# Reading an acidic loop: a minibinder for a DUF6894 domain

What would you place opposite an aspartate that sits in an exposed loop, with a second aspartate two positions along? Keep that acidic corner in mind, because a binder must answer it while also covering a greasier patch nearby.

The target is a DUF6894 domain-containing protein from Mesorhizobium. The binder is a 93-residue minibinder. Shapes and verdicts alike come from computed structure prediction; nothing here has been measured.

Target sequence: MNRYFFDVYNSDGQVLDEDGQFFESRDRARAEALRVLHDVARDEMPDRDLVKITVKVRSDNGAQMFEASLILTTGWSASAFVAPK

Starting binder sequence: GPLRDGLAALRALLLSKGYTVRMYELDGRIYVVVYGPRPSELTMALVYFEKMRRRLPPEDAARLRIVRAISPEELRARLDGFDRNPRARPFYV

The two are predicted to dock like this:
């Protein structure tokens, strides 16, 4: 078991993890970071045309060991401004 | 006010997602004690807490603390610590 810290960067700013969580391996911590990324993105998507979310995983010695980002952009297509028949 | 409204909304959100939530006032601070049975739920609790806290006036935001328990045993220990402290009071929203 090793301790990993999950920092989240989203449209509202940054959330720094000062407590950490224990996982059996770095691969387990990576999988958790991706689950967090998904959950944050799900919560933000309905509200914005541009969403950028980053999750950074730090080990107990303070070194960053993993980073994942998701970027979503949305835009109306020209056909959306044509009156339906 | 804004503090009570924000804490009520946070509590409702966390409960709807299956967290255990208790709140205490001690020495002018309000402690939001949360427990979720999965590690990702602890990270998301921190995210939800900070999102609510940022929307508050600075003097209210400065009073708030989150305490995240990783196990039922830690949750019990945290709650007992507050319940046994004669200066601590449950905080209701």
């Amino acid at each position: 078991m090793n301790r990993y810290f999950f920092d989240v960067y989203n449209s509202d700013g940054q959330v720094l993890d000062e407590d950490g969580q224990f996982f059996e391996s770095r691969d387990r911590a990576r999988a958790e970071a991706l689950r967090v990324l998904h959950d944050v993105a799900r919560d933000e998507m309905p509200d914005r045309d541009l969403v950028k979310i980053t999750v950074k995983v730090r080990s107990d010695n303070g070194a960053q060991m993993f980073e994942a980002s998701l970027i979503l952009t949305t835009g109306w297509s020209a056909s959306a401004f044509v009156a339906p028949k | 006010g804004p503090l009570r409204d924000g804490l009520a909304a946070l509590r409702a959100l966390l409960l709807s997602k299956g967290y255990t939530v208790r709140m205490y006032e001690l020495d002018g601070r309000i402690y939001v004690v949360v427990y979720g049975p999965r590690p990702s739920e602890l990270t998301m609790a921190l995210v939800y807490f900070e999102k609510m806290r940022r929307r508050l006036p600075p003097e209210d935001a400065a009073r708030l603390r989150i305490v995240r328990a990783i196990s039922p045993e830690e949750l019990r220990a945290r709650l007992d610590g507050f319940d046994r402290n004669p200066r601590a009071r449950p905080f209701y929203v």

The aspartate is the target's D17, and its neighbor is D19. In the starting model, the binder's R68, on strand 3, forms salt bridges with both. Most other contacts come from the binder's helix 2, residues 39 to 54. Its L46 sits against the target's V15 and D17, its V47 against V8, and its M44 against D39 and V40. Each variant below is compared with the running best, which at first is this starting design.

## M44→F / R68→H

Q: Binder M44, mid-helix, rests on the target's D39 and V40, while binder R68 pairs with D17 and D19. What happens when the first becomes phenylalanine and the second histidine?

A: The variant comes out far behind in the prediction, so the running best stays. The model no longer settles on a way of docking, leaving no new contacts to read. One likely factor is charge: histidine is mostly neutral at ordinary pH, a weak partner for two aspartates. The mutations came together, so neither can be blamed alone.

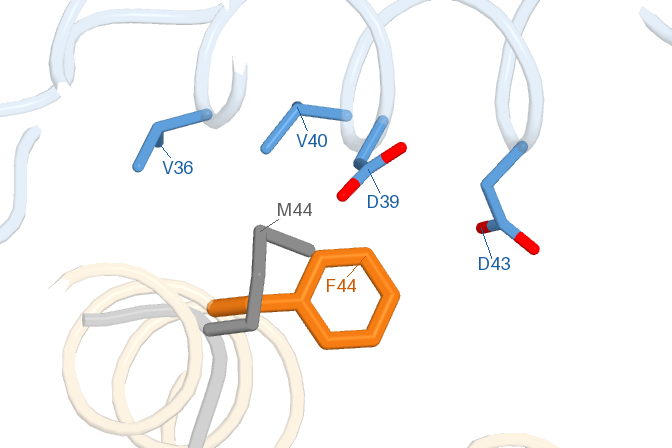
Close-up of M44→F near the target's V36, D39, V40 and D43, with the old side chain gray, the new one orange and the target's residues blue. Dashes in these pictures mark polar contacts in a single prediction; the text goes by what most predictions agree on, which may be fewer bonds.

## R54→Y / R68→K

Q: Binder R54, near the end of helix 2, lies against the target's G13, and its side chain hydrogen-bonds to the backbone of Q14. It becomes tyrosine, while R68 becomes lysine. Is a positive charge at 68 enough?

A: This one comes out behind in the prediction, and it is not kept. K68 retains the salt bridges to D17 and D19 and still touches D19, whereas Y54 finds no steady target contact. That points toward the lost arginine at 54, though the pair was never split.

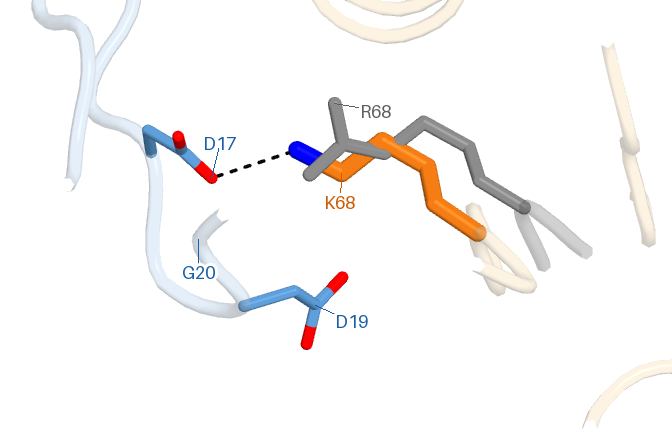
Close-up of R68→K with the target's D17, D19 and G20.

## L42→Y / L46→Y

Q: Two leucines on the binder's helix 2 face the target: L42 against Q21, L46 against V15 and D17. Would tyrosines, larger and able to hydrogen-bond, do more?

A: Far behind, says the prediction, and the leucines stay. No reliable docked arrangement emerges, so the contacts cannot say which tyrosine matters more. Added bulk at two neighboring contact points is a plausible cause.

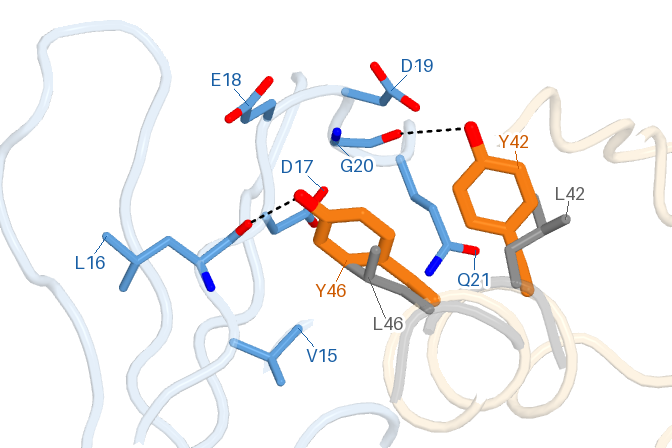
Close-up of L46→Y and L42→Y, with the target's V15, L16, D17, E18, D19, G20 and Q21.

## I66→L / I70→F

Q: Neither binder isoleucine has a steady target contact; I66 is on strand 3 and I70 in the loop after it. What might leucine at 66 and phenylalanine at 70 change?

A: The variant comes out ahead in the prediction and becomes the running best, carrying both mutations forward. F70 now lies against the target's Q21, while L42 gives up its own contact there. L66 still touches nothing on the target. The broad aromatic ring probably helps by reaching a surface that isoleucine missed, but I66→L has not been ruled out as a contributor.

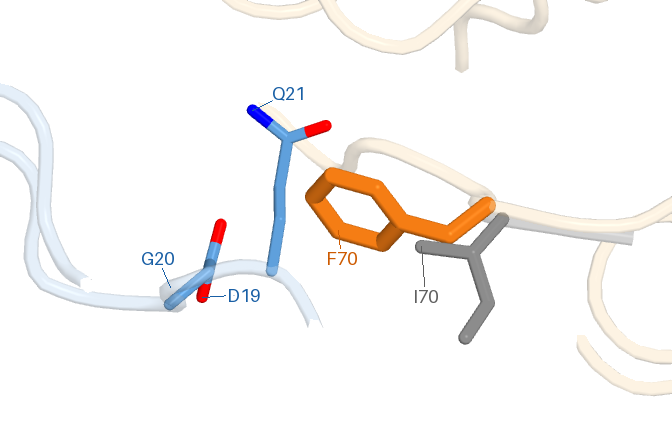
Close-up of I70→F with the target's D19, G20 and Q21.

## S40→M / M44→P / R68→N

Q: The backbone of binder S40 hydrogen-bonds to the target's E32, and the residue also rests on R35. M44 still covers D39 and V40, and R68 still pairs with D17 and D19. Can methionine, proline and asparagine take over?

A: They come out far behind in the prediction, and the running best is unchanged. The docking itself becomes uncertain, so there are no contacts to compare. Proline tends to disrupt the middle of a helix, which offers one likely reason among three simultaneous changes.

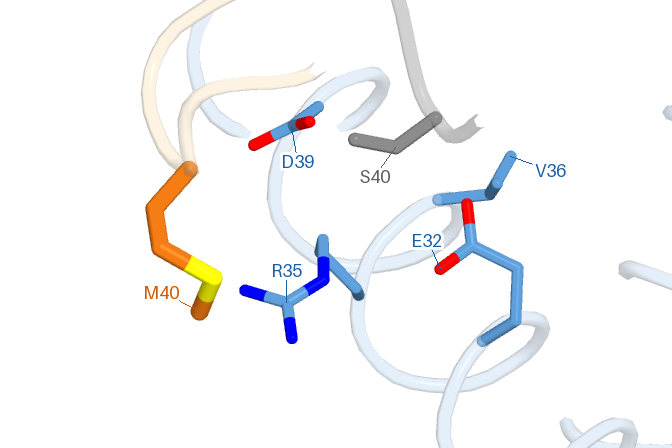
Close-up of S40→M, the variant laid onto the earlier design's pose, with the target's E32, R35, V36 and D39.

## P39→H / S40→N / V47→R

Q: At the start of helix 2, binder P39 sits against the target's F23 and E32, and S40 keeps its backbone bond to E32 and its contact with R35. Further along, V47 meets V8. What if these become histidine, asparagine and arginine?

A: The result is behind in the prediction, so none is adopted. R47 does form a salt bridge with the target's E44 and touches V8 and V40. Yet H39 only grazes E32, N40 has slight contact with Q21 and E32, and R68 loses its packing against D19. Perhaps one new charge pair does not repay what is lost elsewhere.

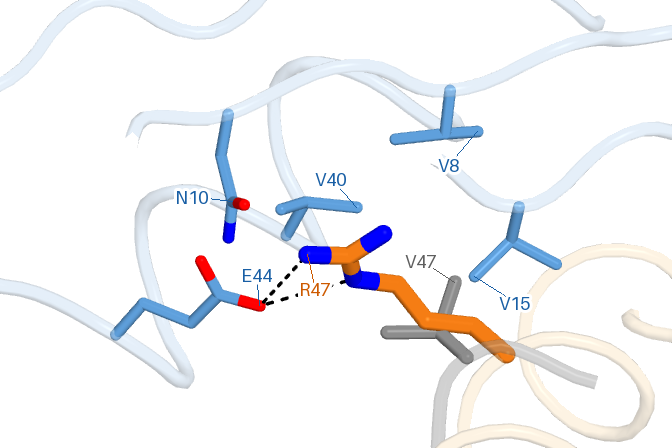
Close-up of V47→R with the target's V8, N10, V15, V40 and E44.

## D5→E / D83→R

Q: Binder D5, on helix 1, and D83, on helix 4, both lie away from the target. One mutation keeps the negative charge; the other reverses it. Does the interface notice?

A: Hardly: the variant comes out level in the prediction, and the running best is retained. Neither new side chain gains a steady target contact, which fits the flat result.

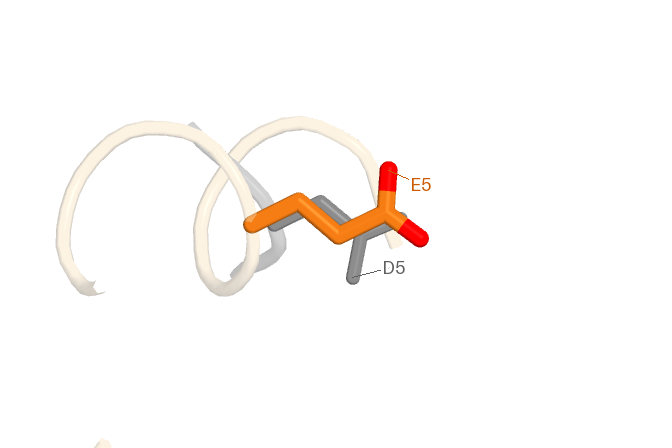
Close-up of D5→E, with no target residue close enough to be drawn.

## R29→E / T43→V / E74→D

Q: Binder T43, on helix 2, hydrogen-bonds to the target's Q21 and rests on V36. R29 and E74 have no steady target contact. Is it wise to trade threonine's hydroxyl for valine's methyl, alongside R29→E and E74→D?

A: In the prediction the variant comes out ahead, and all three mutations join the running best. V43 gives up the hydrogen bond but now meets F6 as well as V36, and L42 regains its contact with Q21. Valine is nonpolar, a natural match for F6 and V36. Still, E29 and D74 arrived in the same step, and their share is unknown.

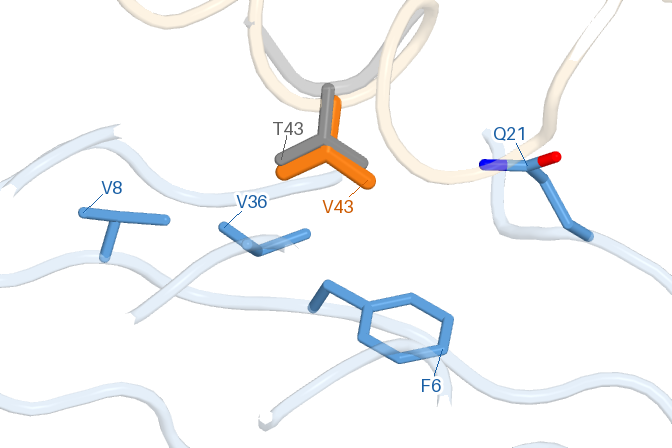
Close-up of T43→V with the target's F6, V8, Q21 and V36.

## V43→T / E50→D

Q: Now put the threonine back, and shorten binder E50, which rests on the target's V15, to aspartate. Does the gain at V43, with its contacts to F6 and V36, unwind?

A: The variant comes out behind in the prediction, and V43 and E50 both remain. T43 recovers its bond to Q21 and keeps V36, but loses F6. D50 still touches V15. L42 drops its contact with Q21, and R68 its packing on D19. This agrees with a preference for a nonpolar residue at 43, although E50→D shares the test.

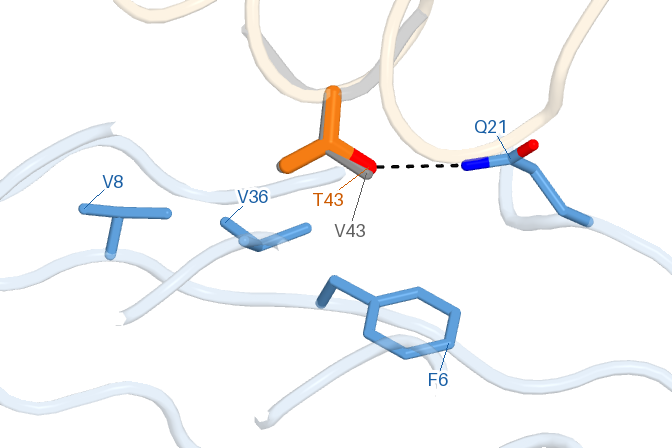
Close-up of V43→T with the target's F6, V8, Q21 and V36.

## P39→M / L42→F / R68→L

Q: Binder P39 makes a backbone hydrogen bond to the target's Q21 and lies against F23 and E32. L42 also touches Q21, and R68 holds D17 and D19. Could three nonpolar replacements serve as well?

A: No; the prediction places them far behind, and the running best stands. The model finds no dependable docking to examine. Leucine at 68 cannot pair with the acidic residues, a likely part of the trouble, but the other two changes may matter too.

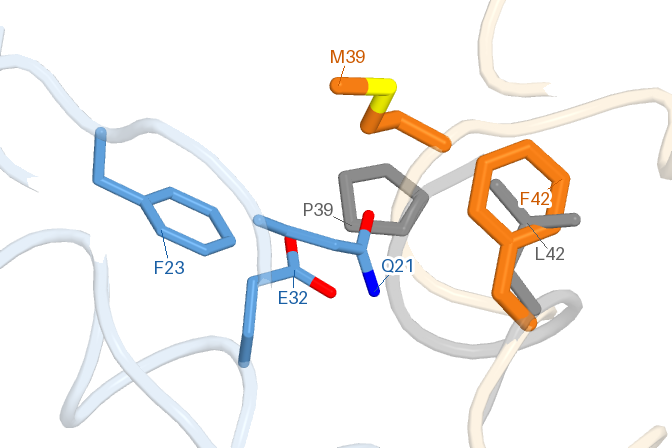
Close-up of P39→M and L42→F, the variant laid onto the earlier design's pose, with the target's Q21, F23 and E32.

## V43→M / M44→T / R54→V

Q: Binder V43 covers the target's F6 and V36, M44 covers D39 and V40, and the side chain of R54 hydrogen-bonds to the backbone of D12 and Q14. How do methionine, threonine and valine fare?

A: They come out far behind in the prediction and are dropped. M43 actually touches more, meeting F6, D17 and V36, and binder K51 gains a salt bridge with E44. But T44 has only slight contact with D39, V40 and D43, V54 has none that lasts, and L42 leaves Q21. Valine's side chain cannot hydrogen-bond, which may explain part of the loss.

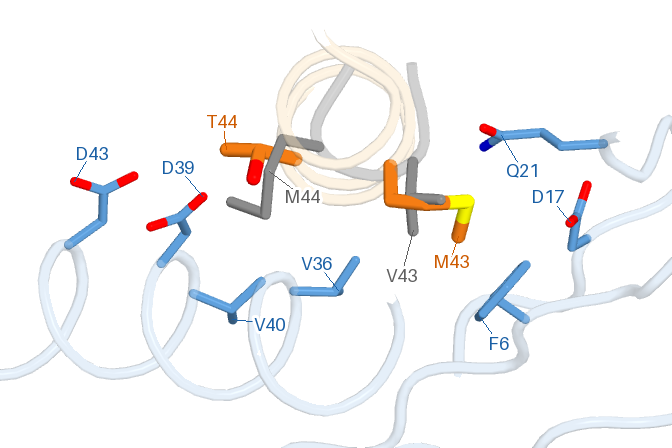
Close-up of V43→M and M44→T with the target's F6, D17, Q21, V36, D39, V40 and D43.

## R54→A / F70→Q

Q: R54 still reaches the backbone of the target's D12 and Q14, and F70 lies against D19 and Q21. What remains if the first is cut to alanine and the second made polar?

A: Too little, it seems, for the variant comes out far behind in the prediction and is not carried forward. A54 has no steady contact. Q70 makes a side-chain hydrogen bond to the backbone of G20 but no longer rests on D19 or Q21. Losing the arginine's reach and the aromatic surface together fits the large drop, without dividing the blame.

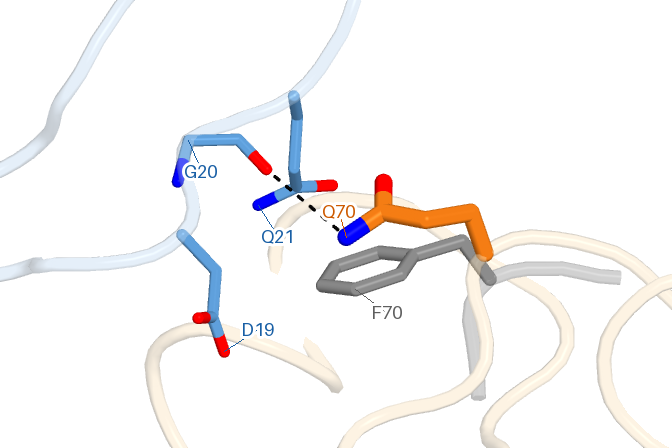
Close-up of F70→Q with the target's D19, G20 and Q21.

## V43→Y / L46→A

Q: One contact residue grows and another shrinks. V43 meets the target's F6 and V36; L46 meets V15 and D17. Can tyrosine make up for alanine?

A: The prediction puts this variant far behind, leaving the running best in place. Y43 keeps F6 and V36 and adds a hydrogen bond to Q21, while A46 retains only a light touch on V15. Elsewhere, S40 bonds to D39, M44 reaches D43, and K17 moves away from the similarly charged R42. P39, however, loses Q21 and F23. Alanine is probably too small to replace leucine, though Y43 may also contribute.

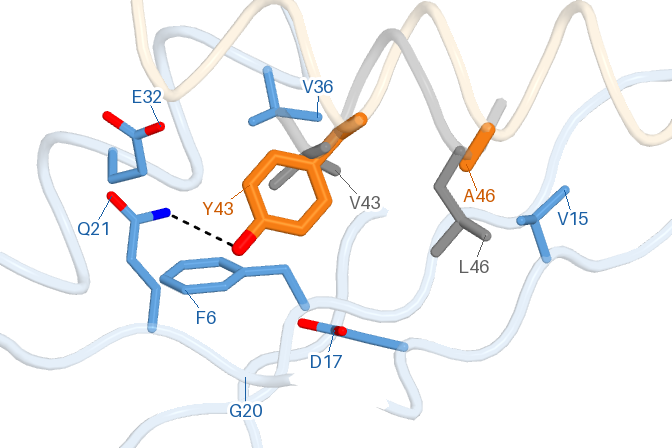
Close-up of V43→Y and L46→A with the target's F6, V15, D17, G20, Q21, E32 and V36.

## L46→Y / R54→S

Q: Here L46, resting on the target's V15 and D17, becomes tyrosine, and R54, bonded to the backbone of D12 and Q14, becomes serine. Do extra contacts at 46 settle the matter?

A: They do not: the variant comes out far behind in the prediction and is set aside. Y46 touches V15, L16 and D17 and hydrogen-bonds to the backbone of L16. S40 also gains a side-chain bond to E32. Against that, S54 makes no steady contact, and binder R38 comes near the target's R35, positive beside positive. Serine is probably too short to do arginine's job, but Y46 is not cleared.

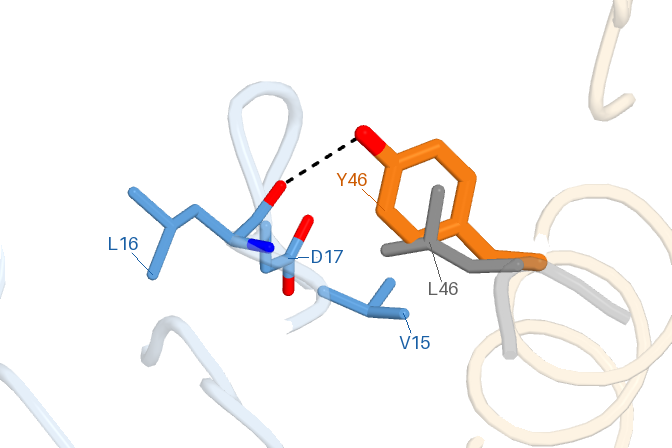
Close-up of L46→Y with the target's V15, L16 and D17.

## E29→A / P39→R

Q: Binder E29 has no steady target contact. P39 has several: a backbone bond to Q21, and packing on F23 and E32. Would arginine at 39 exploit the negative E32?

A: Apparently not, as the variant comes out far behind in the prediction and both original residues stay. R39 holds no steady contact at all. L42 loses Q21, and R54 loses its bond to D12. A long, charged side chain seems a poor substitute for compact proline beside F23, with E29→A a less obvious but untested partner.

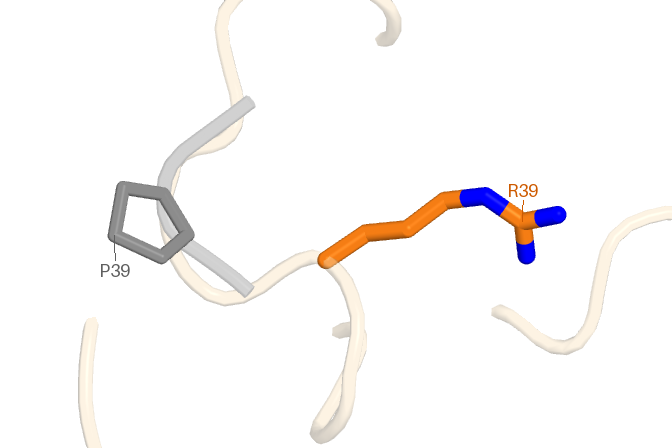
Close-up of P39→R, the old binder laid onto the new pose, with no target residue close enough to be drawn.

## P39→A / E50→F

Q: Try something gentler at 39: alanine, small and uncharged. At the same time E50, against the target's V15, becomes phenylalanine. Can P39's contacts with Q21, F23 and E32 survive?

A: They all survive, yet the variant comes out behind in the prediction and is not adopted. F50 still rests on V15. R68 loses its packing on D19, and R38 approaches the like-charged R35. Those side effects may contribute, but the direct contacts do not explain the result.

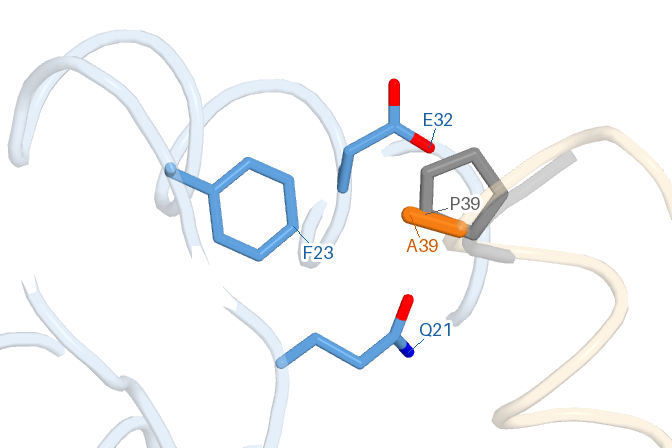
Close-up of P39→A with the target's Q21, F23 and E32.

## S40→D / R68→L / F70→Y

Q: S40 makes its backbone bond to the target's E32, R68 pairs with D17 and D19, and F70 covers D19 and Q21. What do aspartate, leucine and tyrosine do to the balance of charge?

A: The variant comes out far behind in the prediction, and the running best holds. No trustworthy docking appears. The charges offer a likely reason: a negative group is added near E32 while a positive one is removed from D17 and D19. The effect of Y70 cannot be separated.

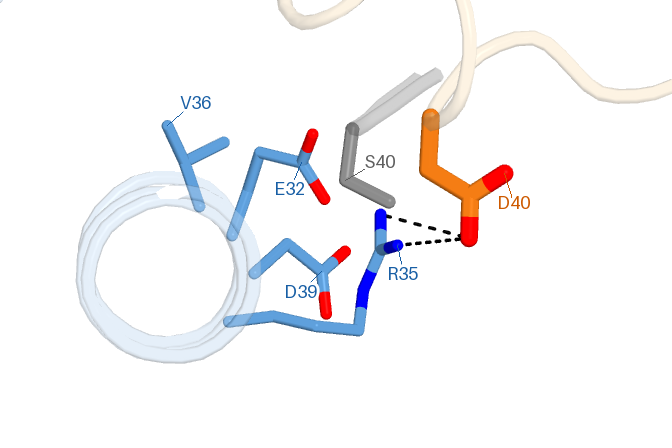
Close-up of S40→D with the target's E32, R35, V36 and D39.

## L46→F / K51→N

Q: Perhaps tyrosine's hydroxyl was the problem at 46. Phenylalanine lacks it, and would replace the leucine at V15 and D17. Alongside, K51, which only brushes the target's D12, becomes asparagine. Any better?

A: Again far behind in the prediction, so L46 and K51 stay. F46 touches V15, L16 and D17, and N51 makes light contact with N10 and D12, but F70 loses D19. The larger ring may crowd the site; the contacts alone do not account for so large a drop.

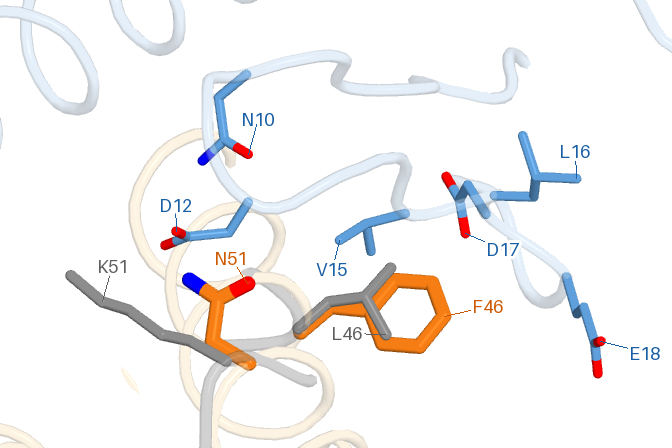
Close-up of L46→F and K51→N with the target's N10, D12, V15, L16, D17 and E18.

## P39→K / Y48→M / R54→H

Q: P39 holds Q21, F23 and E32; Y48 hydrogen-bonds to the target's D43 and rests on it; R54 bonds to the backbone of D12 and Q14. Which of these jobs can lysine, methionine and histidine do?

A: Almost none, and the variant comes out far behind in the prediction. K39 has a slight contact with Q21, H54 a slight one with Q14, and M48 nothing steady. L42 also leaves Q21. Methionine has no hydroxyl to hydrogen-bond with D43, one probable loss among several.

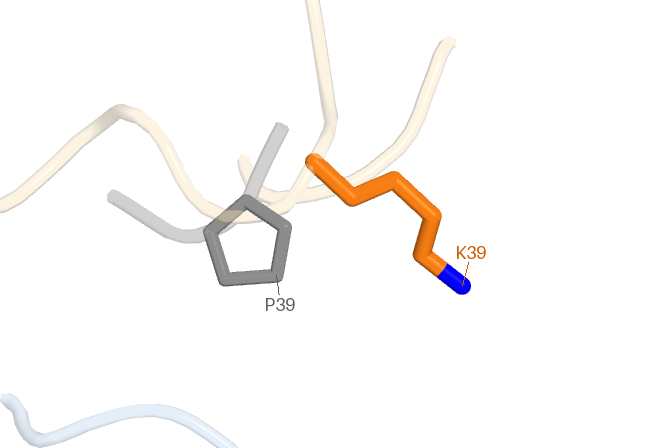
Close-up of P39→K, the old binder laid onto the new pose, with no target residue close enough to be drawn.

## The design that stands

The overall best is therefore the start plus I66→L / I70→F and R29→E / T43→V / E74→D. It comes out far ahead of the starting design in the prediction, with a confident modelled interface.

Final binder sequence: GPLRDGLAALRALLLSKGYTVRMYELDGEIYVVVYGPRPSELVMALVYFEKMRRRLPPEDAARLRLVRAFSPEDLRARLDGFDRNPRARPFYV

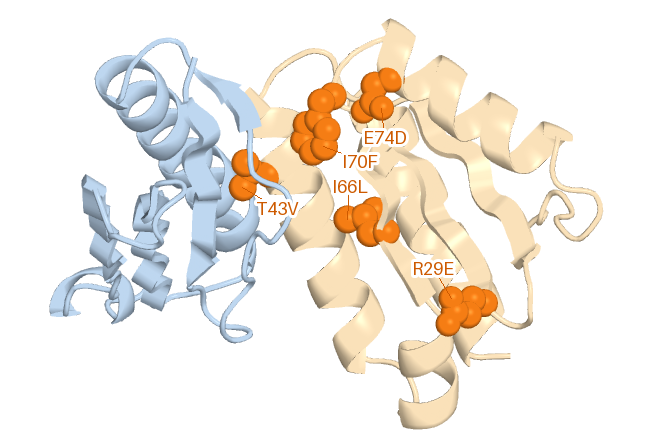
The whole final complex, target pale blue and binder pale orange, with the side chains that differ from the start as orange spheres.

## What does this target want from a binder?

Begin again at the acidic corner. The predictions favor a positive residue at binder position 68, facing D17 and D19. Lysine kept those salt bridges, though its variant still fell behind alongside R54→Y; histidine, asparagine and leucine all appeared in variants that fell far behind. At 54, arginine's side-chain bonds to the D12–Q14 loop look worth keeping: tyrosine, valine, alanine, serine and histidine all came with losses, always in company.

On the greasier side, position 43 favors compact, nonpolar valine against F6 and V36. Leucine looks best at 46, where alanine, phenylalanine and tyrosine all trailed badly, and more contact did not mean a better prediction. Leucine at 42 and methionine at 44 also outlasted their replacements, and an aromatic ring at 70 is favored over D19 and Q21. At 39, proline remains the safest choice, since even alanine, which kept its contacts, came with a loss. Small serine is favored at 40, and Y48 suits D43, though only one variant tests it.

What should you avoid? Giving up positive charge near D17 and D19, adding negative charge near E32, and swelling the helix's contact residues merely to touch more. Because nearly every lesson comes from combined mutations, treat each as a lead for a single-mutation test, not a settled rule.